# Recognizing a DUF2384 domain with a helical minibinder

The target is a DUF2384 domain-containing protein from Burkholderiaceae, and the sequence used may represent just one domain of it.

Target sequence: MQTIEFKPSGSVAPRNRYLDSLSDVLNADIRSGADLVALAVERLPADTMERLLHAGLVWDEISFIIPRRTLSHRRERGESLTVDESDKAIRLARILAQAISTFGEADRALAWLRAGQQRFAGKSPLELAGTEQGARLVEEELLQIDEGYFA

The starting binder has 94 residues: SEEDKEDEGLTEEDKLAIFAKQLKLIEKIEEILEKIYEVDPEDPRYVKLANTFAMEELMVEDGGARTKRGLRRLKRYLKIGKKLYKELKKRAAQ

Folding the sequences together gives this model.
């Protein structure tokens, strides 16, 4: 069996703002969908919620993931998020990272994510991100905006 | 739009056929992005393409973009990548 030789620092796959942002929020090296599935199955640590807040979100925007009192209990006991809570956190982290990539910086991304939009019946992208179907609509919209860059 | 309506009513069989085509395109896009990286990884068009492709790839993997629209986006990314590589390779040779 042949071992894989590690690469020294400075020899990397291309830097990718989207994957970097996603990895930073989730505190994990994310390079594929399999990595995200693994994180959800293994369950994220409760401090993921603080990472979302540090990224510029506020509690009202992330409370759909886990009730505040439940989070307090998890932190006191050193417990992880559940699989369902981890899925929700990953979904929101993906949308945040996607928006940062699309708009180039966090402030512009958050402004867009917070703005009520006619195409969403007046709801903001963050309000939609509270459900799986709403999050998919937001992801599609961000990709459509990116397509405009290449026109 | 007509593109949005085109994806309405896709069967699971249709999505599987789309996904098979998407996997082949993803492989080709990864190859062209690696080649561009070796020539000029800081070109803003490369940076944008690589970011946008990564977002699309994750959506295809989770089933959210297994659509005719998603397939067309991948075909377009490949075309853009090939043109960009050709341009950057030519410039580097000068």
């Amino acid at each position: 069996m042949q071992t894989i030789e590690f690469k020294p620092s400075g020899s990397v796959a291309p830097r990718n703002r989207y994957l970097d942002s996603l990895s930073d929020v989730l505190n994990a090296d994310i390079r594929s969908g399999a990595d995200l599935v693994a994180l959800a199955v293994e369950r994220l640590p409760a401090d993921t919620m603080e990472r979302l807040l540090h990224a510029g979100l506020v509690w009202d925007e992330i409370s759909f993931i886990i009730p505040r009192r439940t989070l307090s209990h998890r932190r006191e006991r050193g417990e992880s998020l559940t699989v369902d809570e981890s899925d929700k956190a990953i979904r929101l982290a993906r949308i945040l990272a996607q928006a940062i990539s699309t708009f180039g910086e966090a402030d512009r991304a958050l402004a867009w994510l917070r703005a009520g939009q006619q195409r969403f019946a007046g709801k903001s992208p963050l309000e939609l991100a509270g459900t799986e179907q709403g999050a998919r609509l937001v992801e599609e919209e961000l990709l459509q905006i990116d397509e405009g860059y290449f026109a | 739009s007509e593109e949005d309506k085109e994806d309405e009513g896709l069967t699971e069989e249709d999505k599987l056929a789309i996904f098979a085509k998407q996997l082949k395109l993803i492989e080709k896009i990864e190859e062209i992005l690696e080649k561009i990286y070796e020539v000029d990884p800081e070109d803003p068009r490369y940076v944008k393409l690589a970011n946008t492709f990564a977002m699309e790839e994750l959506m295809v993997e989770d089933g959210g973009a297994r659509t005719k629209r998603g397939l067309r986006r991948l075909k377009r990314y490949l075309k853009i990548g090939k043109k960009l590589y050709k341009e950057l390779k030519k410039r580097a040779a000068q």

The site combines loops near the target's N terminus, including Pro14 and Asn16, with several helical segments. These present Tyr18, Leu36 and Arg94, along with an acidic stretch from Glu139 to Glu147 that surrounds Leu143 and leads to Phe150. The binder meets this surface mainly with its third and fourth helices.

All structures and binding effects here are computed, not measured. Mutations always refer to the binder, and each design is made from and compared with the current lead, the best sequence up to that point.

## 1. p.Asn51Asp

Binding is examined for the p.Asn51Asp variant, and the prediction is a large loss relative to the starting binder. Asn51, in helix 3, rests against target Tyr18 and hydrogen-bonds to Asn16 and to the backbone of Arg17 and Tyr18. With aspartate, no reliable bound arrangement emerges. Aspartate keeps the shape but cannot donate a side-chain hydrogen bond, and its charge may be costly to bury.

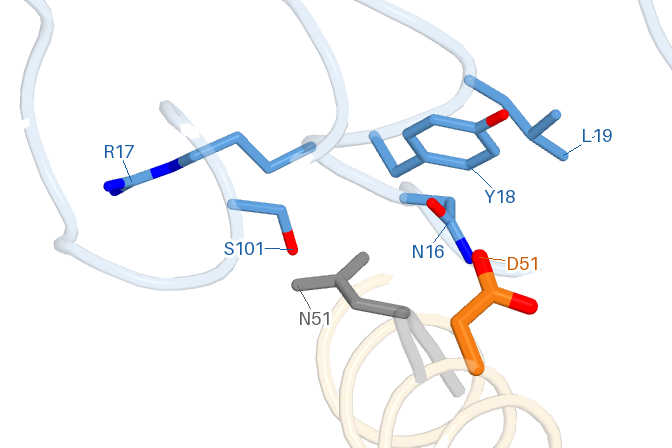
The p.Asn51Asp variant is laid onto the earlier pose near target Asn16, Arg17 and Tyr18, with the old side chain gray, the new one orange and target residues blue. These views use one predicted model apiece and draw its polar contacts as dashes; the text goes by what most predictions agree on, which may be fewer bonds.

## 2. p.Tyr37Val, p.Ala54Lys and p.Arg73His

Adding p.Tyr37Val, p.Ala54Lys and p.Arg73His is predicted to weaken binding. Val37, in helix 2, keeps target Pro14 but loses Ala13. Lys54 brings a charge against Tyr18 and Leu19, where alanine sat. His73, in helix 4, still touches Glu147 but gives up Leu143 and the salt bridge to Glu140. Binder Arg76 and Tyr77 gain interactions with Glu147, while Asn51 and Thr52 lose hydrogen bonds. No single mutation can be blamed.

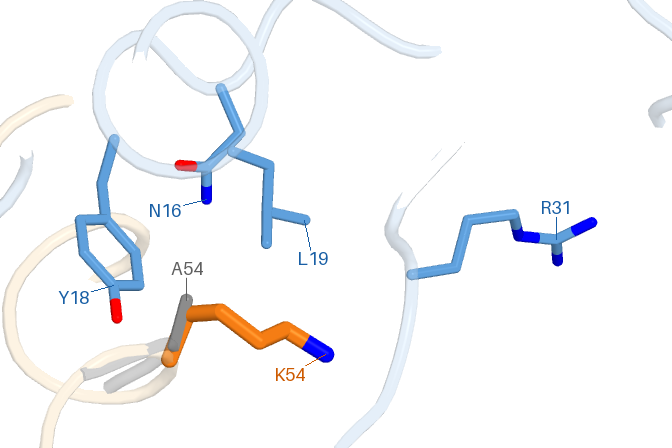
The p.Ala54Lys mutation is shown with target Asn16, Tyr18, Leu19 and Arg31.

## 3. p.Asn51Ser, p.Leu58Met and p.Gly64Ser

The variant carrying p.Asn51Ser, p.Leu58Met and p.Gly64Ser is expected to associate more readily than the current lead. Ser51 lets go of target Asn16 but preserves the hydrogen bonds to the Arg17 and Tyr18 backbone. Met58 retains leucine's contacts with Tyr18 and Ser32 and extends to Gly33 and Leu36, as suits a longer, flexible nonpolar chain. In a binder loop, Ser64 meets Arg136, where glycine only brushed Glu140. Broader packing may explain the gain, though the credit belongs to the set. All three mutations are carried forward.

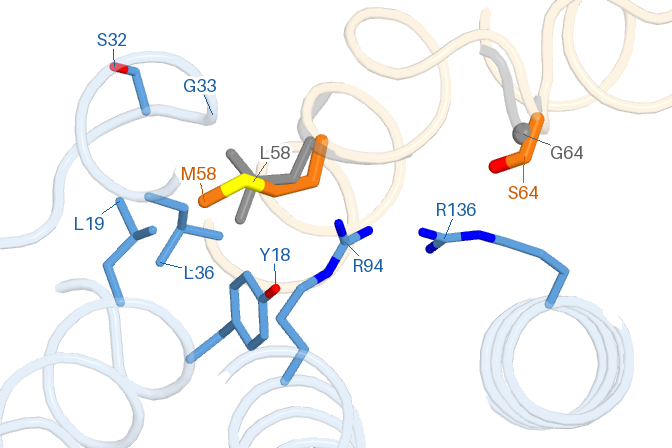
The p.Leu58Met and p.Gly64Ser mutations appear with target Tyr18, Ser32, Gly33, Leu36 and Arg136.

## 4. p.Tyr46Phe

For p.Tyr46Phe, the computed result is a large loss of binding relative to the current lead. Tyr46, in helix 3, lies against target Pro14, and the phenylalanine variant cannot be placed on the target with confidence. Only a hydroxyl is removed, and it has no modelled hydrogen bond to the target, so the contacts do not explain the effect.

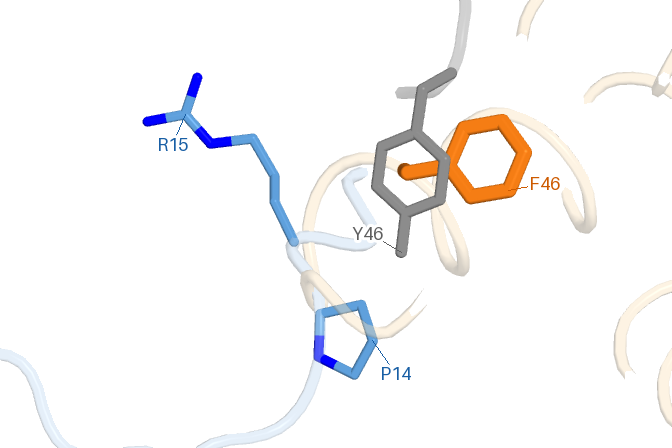
The p.Tyr46Phe variant is laid onto the earlier pose beside target Pro14 and Arg15.

## 5. p.Asp62Trp

Introducing p.Asp62Trp should, by prediction, make binding weaker. Asp62 forms salt bridges with target Arg94 and Arg136, although it also sits near the like-charged Glu139. Tryptophan instead leans on Leu36 and Arg94, and binder Ser51 loses its bond to the Tyr18 backbone. The new packing apparently does not repay the lost charge pairing.

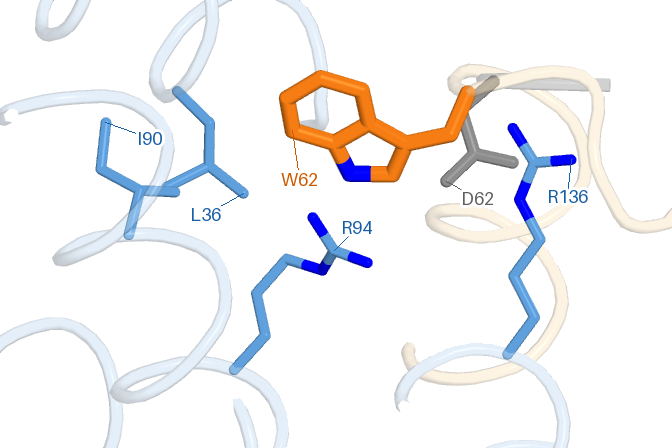
The p.Asp62Trp mutation is shown among target Leu36, Ile90, Arg94 and Arg136.

## 6. p.Ser51Ala

The p.Ser51Ala variant is predicted to associate far less readily than the current lead. Removing the hydroxyl that bonds to the backbone of target Arg17 and Tyr18 leaves no dependable complex. Asparagine and serine both support an interface here, whereas aspartate and alanine do not, which suggests a need for a neutral hydrogen-bond donor.

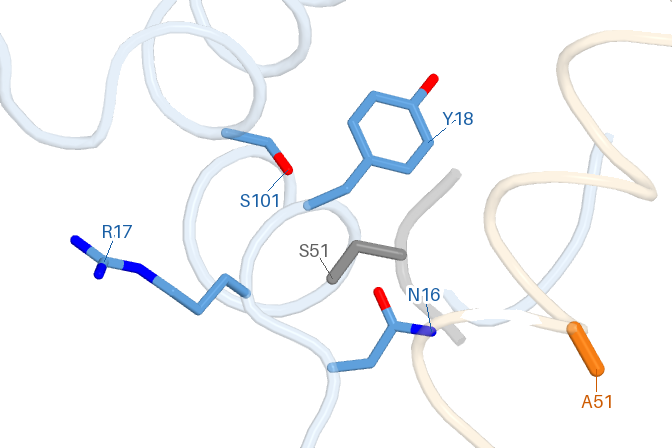
The p.Ser51Ala variant is laid onto the earlier pose near target Asn16, Arg17, Tyr18 and Ser101.

## 7. p.Arg76Tyr

With p.Arg76Tyr, modelled binding is roughly on a par with the current lead. Arg76, in helix 4, hydrogen-bonds to the backbone of target Glu147, while tyrosine rests on Phe150 instead. One modest interaction seems to substitute for another, and the mutation is not retained.

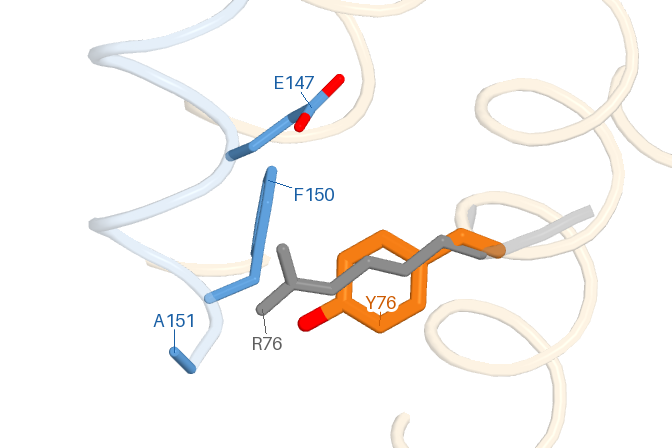
The p.Arg76Tyr mutation appears beside target Glu147, Phe150 and Ala151.

## 8. p.Leu49Trp

Adding p.Leu49Trp is expected to weaken binding. Both leucine and tryptophan contact target Phe150 from helix 3, and the larger ring finds no further partner. The contacts offer no clear cause, though the extra bulk may fit poorly.

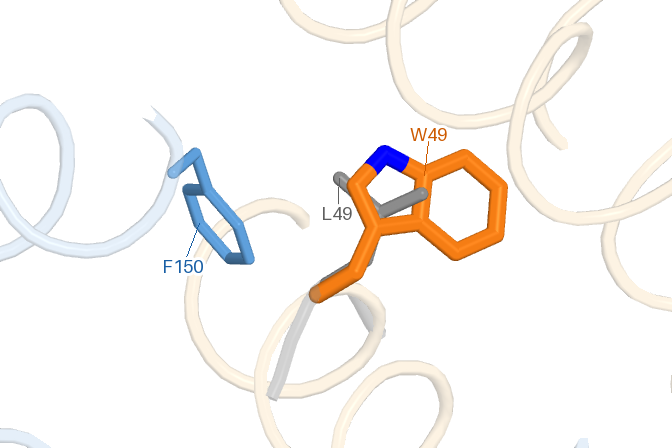
The p.Leu49Trp mutation is shown with target Phe150.

## 9. p.Glu56Ala

The p.Glu56Ala variant is computed to associate more readily than the current lead. Glu56, in helix 3, only grazes target Leu143, whereas alanine settles against it. Binder Tyr77 gains packing and a hydrogen bond with Glu147, although Ser51 loses its bond to Tyr18 and Thr52 leaves Phe150. Leu143 lies among acidic residues, so removing a carboxylate plausibly eases repulsion while offering a small nonpolar partner. The mutation joins the current lead.

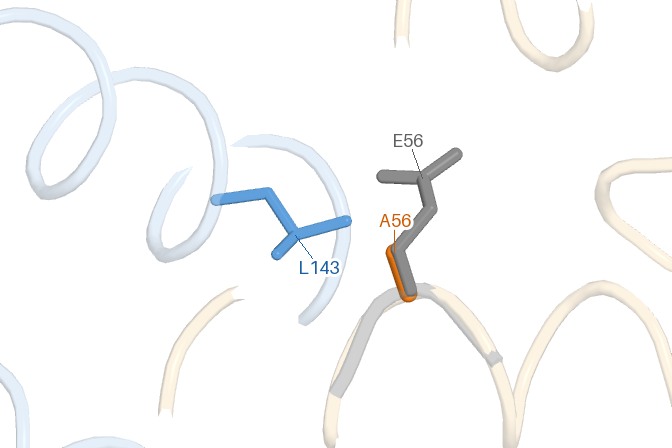
The p.Glu56Ala mutation is shown next to target Leu143.

## 10. p.Ala56Gln, p.Glu57Ile and p.Met58Ser

Examining p.Ala56Gln, p.Glu57Ile and p.Met58Ser together gives a predicted loss of binding. Gln56 scarcely reaches target Leu143. Ile57 finds Phe6, where glutamate only skimmed Met1. Ser58 hydrogen-bonds to Tyr18 but abandons methionine's packing from Tyr18 across to Leu36, and the binder shifts on the target. Lost nonpolar contact in helix 3 is a reasonable explanation, but the individual effects cannot be separated.

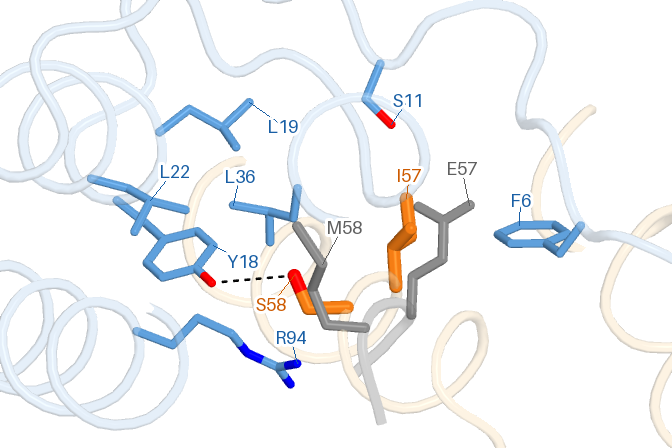
The p.Met58Ser and p.Glu57Ile mutations appear with target Phe6, Tyr18, Leu19, Leu22 and Leu36.

## 11. p.Met58Lys

Adding p.Met58Lys is predicted to make binding much weaker. Lysine still reaches target Ser32, Gly33 and Leu36 but no longer contacts Tyr18. Hydrogen bonds from binder Ser51 to Arg17 and from Thr52 to Asp146 also disappear. Length alone is evidently insufficient: a charged tip probably suits this largely nonpolar patch poorly.

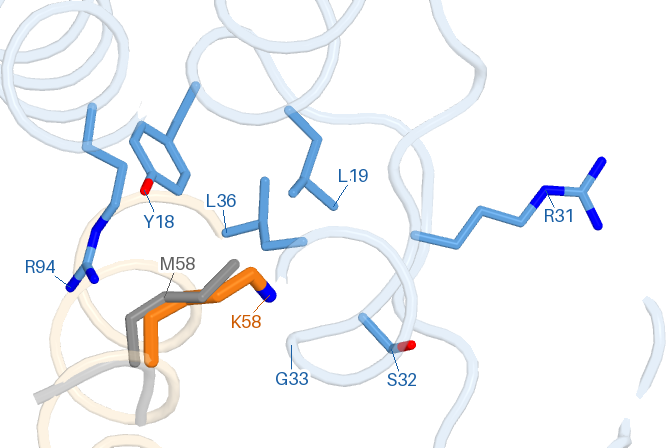
The p.Met58Lys mutation is shown among target Tyr18, Ser32, Gly33, Leu36 and Arg94.

## 12. p.Tyr37Gly

The p.Tyr37Gly variant is expected to associate about as readily as the current lead. Tyr37 lies against target Phe6, Pro8 and Pro14, while glycine makes no lasting contact. Packing on this N-terminal loop therefore seems to contribute little, perhaps because the loop is mobile. The current lead keeps its tyrosine.

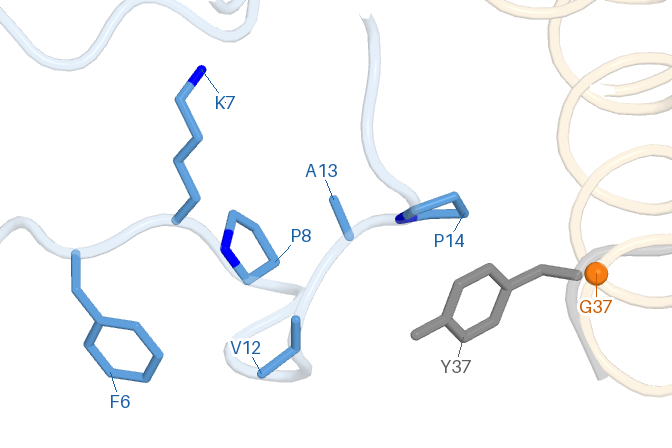
The p.Tyr37Gly mutation appears beside target Phe6, Pro8, Ala13 and Pro14.

## 13. p.Glu30Gly, p.Lys48Trp and p.Arg73Leu

For p.Glu30Gly, p.Lys48Trp and p.Arg73Leu combined, the computed outcome is a large loss of binding. Gly30, in helix 2, gives up target Met1. Trp48, in helix 3, still touches Asp146 and Phe150 but loses Tyr149 and the Asp146 salt bridge. Leu73 keeps its packing but cannot pair with Glu140 or Glu147. The binder shifts, gaining contacts with Ile4 and Phe6 while its Arg69 loses a salt bridge to Glu140. Removing positive charges opposite an acidic helix is a plausible shared cause.

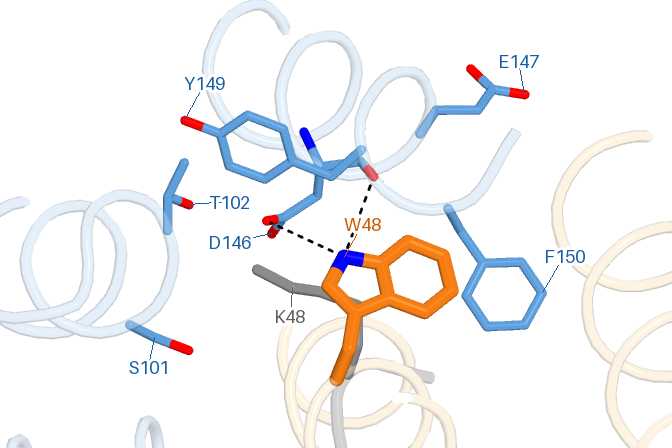
The p.Lys48Trp mutation is shown with target Asp146, Glu147, Tyr149 and Phe150.

## 14. p.Pro44Leu, p.Lys48Ala and p.Asp62Tyr

Introducing p.Pro44Leu, p.Lys48Ala and p.Asp62Tyr is predicted to weaken binding severely, and no trustworthy complex is obtained. In the current lead, Pro44 is only marginally in contact with target Tyr149, whereas Lys48 pairs with Asp146 and Asp62 with Arg94. Losing salt bridges at both ends of helix 3 could account for the result, although the proline replacement may also matter.

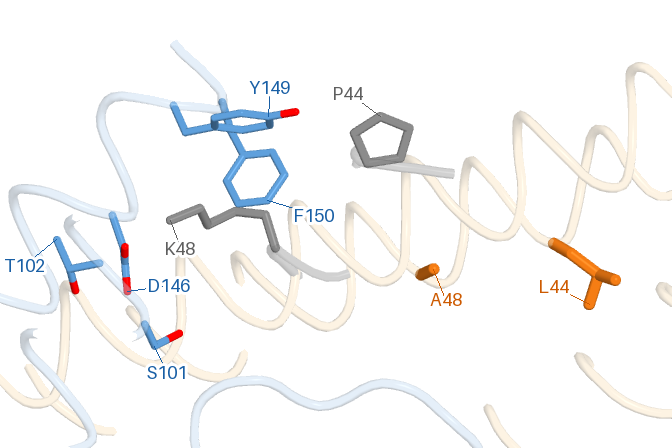
The p.Lys48Ala and p.Pro44Leu mutations are laid onto the earlier pose near target Asp146, Tyr149 and Phe150.

## 15. p.Tyr46His, p.Leu49Ile and p.Tyr77Phe

The variant with p.Tyr46His, p.Leu49Ile and p.Tyr77Phe is modelled as associating less readily than the current lead. His46 contacts target Pro14, where tyrosine now only brushes Ile4, and Ile49 maintains contact with Phe150. Phe77 trades tyrosine's packing and hydrogen bond with Glu147 for contact with Phe150. That lost bond may contribute, but positions 46 and 49 have each proved sensitive when changed alone.

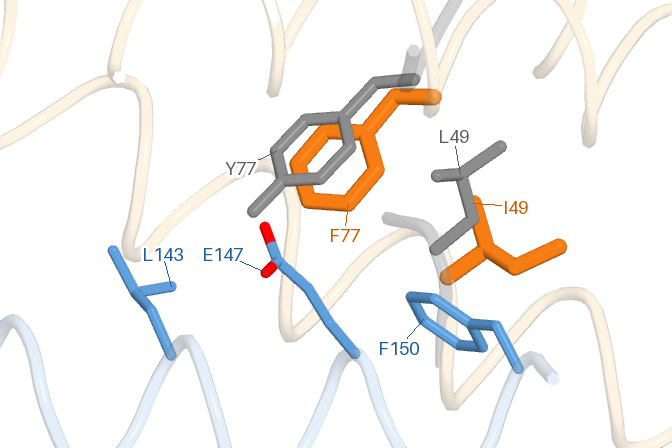
The p.Tyr77Phe and p.Leu49Ile mutations appear with target Leu143, Glu147 and Phe150.

## 16. p.Glu34Gln, p.Arg69Asn and p.Arg73His

With p.Glu34Gln, p.Arg69Asn and p.Arg73His, predicted binding is about level with the current lead. Gln34, in helix 2, loses contact with target Phe6. In helix 4, hydrogen bonds replace the arginine salt bridges: Asn69 bonds to Glu140, and His73 to Glu140 and Glu147 while still touching Leu143. Polar donors can apparently stand in for positive charges here, which also cautions against blaming His73 alone for design 2. These mutations are not carried forward.

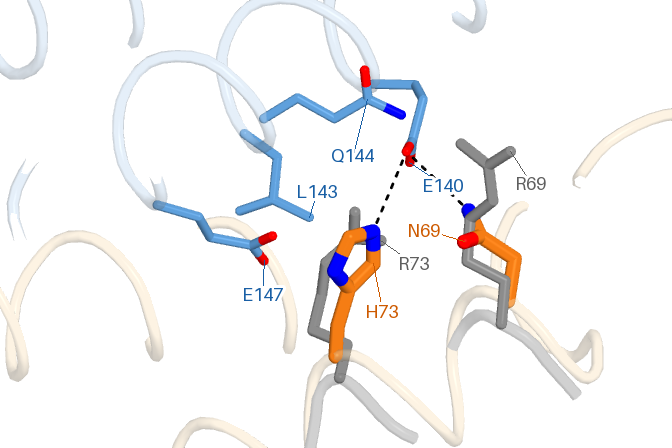
The p.Arg73His and p.Arg69Asn mutations are shown with target Glu140, Leu143, Gln144 and Glu147.

## 17. p.Glu30Asp, p.Lys48Ser and p.Arg76Lys

Adding p.Glu30Asp, p.Lys48Ser and p.Arg76Lys is expected to make binding weaker. Asp30 no longer holds target Met1. Ser48 retains Phe150 but loses Tyr149 and the salt bridge to Asp146. Lys76 gains a salt bridge with Glu147, which arginine hardly contacts in the current lead. Every design that replaces Lys48 fares worse, suggesting that it matters, though it is never changed alone.

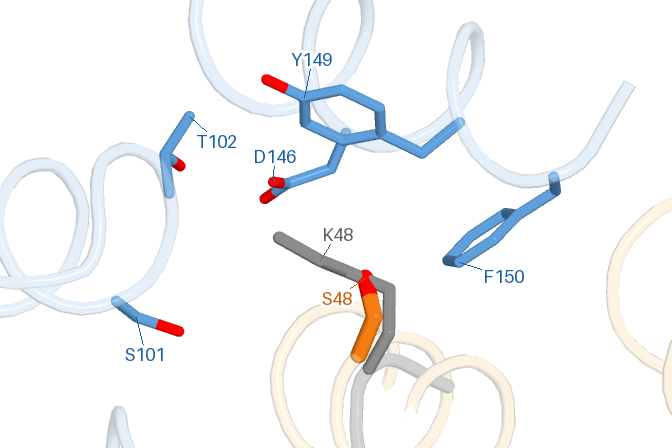
The p.Lys48Ser mutation appears with target Thr102, Asp146, Tyr149 and Phe150.

## What the target asks of a binder

The best design overall is design 9, which carries p.Asn51Ser, p.Glu56Ala, p.Leu58Met and p.Gly64Ser. It has a confidently modelled interface and is predicted to bind far better than the starting binder.

Final sequence: SEEDKEDEGLTEEDKLAIFAKQLKLIEKIEEILEKIYEVDPEDPRYVKLASTFAMAEMMVEDGSARTKRGLRRLKRYLKIGKKLYKELKKRAAQ

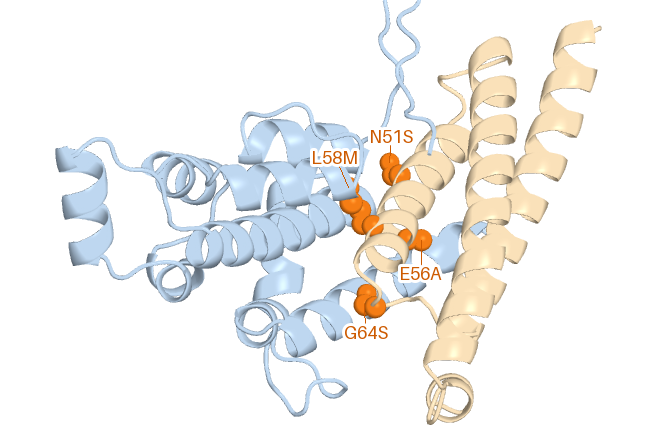
The whole final complex shows the target in pale blue and the binder in pale orange, with side chains that differ from the start as orange spheres.

Binder helix 3 carries most of the interface. The predictions favor a neutral hydrogen-bond donor at position 51 for the target backbone at Arg17, alanine at 56 against Leu143, and a nonpolar chain such as methionine at 58, spanning Tyr18 to Leu36. They also favor keeping Tyr46, for reasons the contacts leave unclear, and leucine over tryptophan at 49 beside Phe150.

Around this core, the predictions favor Asp62 opposite target Arg94 and, less certainly, Lys48 opposite Asp146. Binder positions 69, 73 and 77 appear to need positive or hydrogen-bonding side chains facing Glu140 and Glu147, while positions 37 and 76 tolerate the changes tried there alone. What the predictions disfavor is charge at 51, 56 or 58, loss of the donor at 51, and exchanging polar pairings for hydrophobic bulk.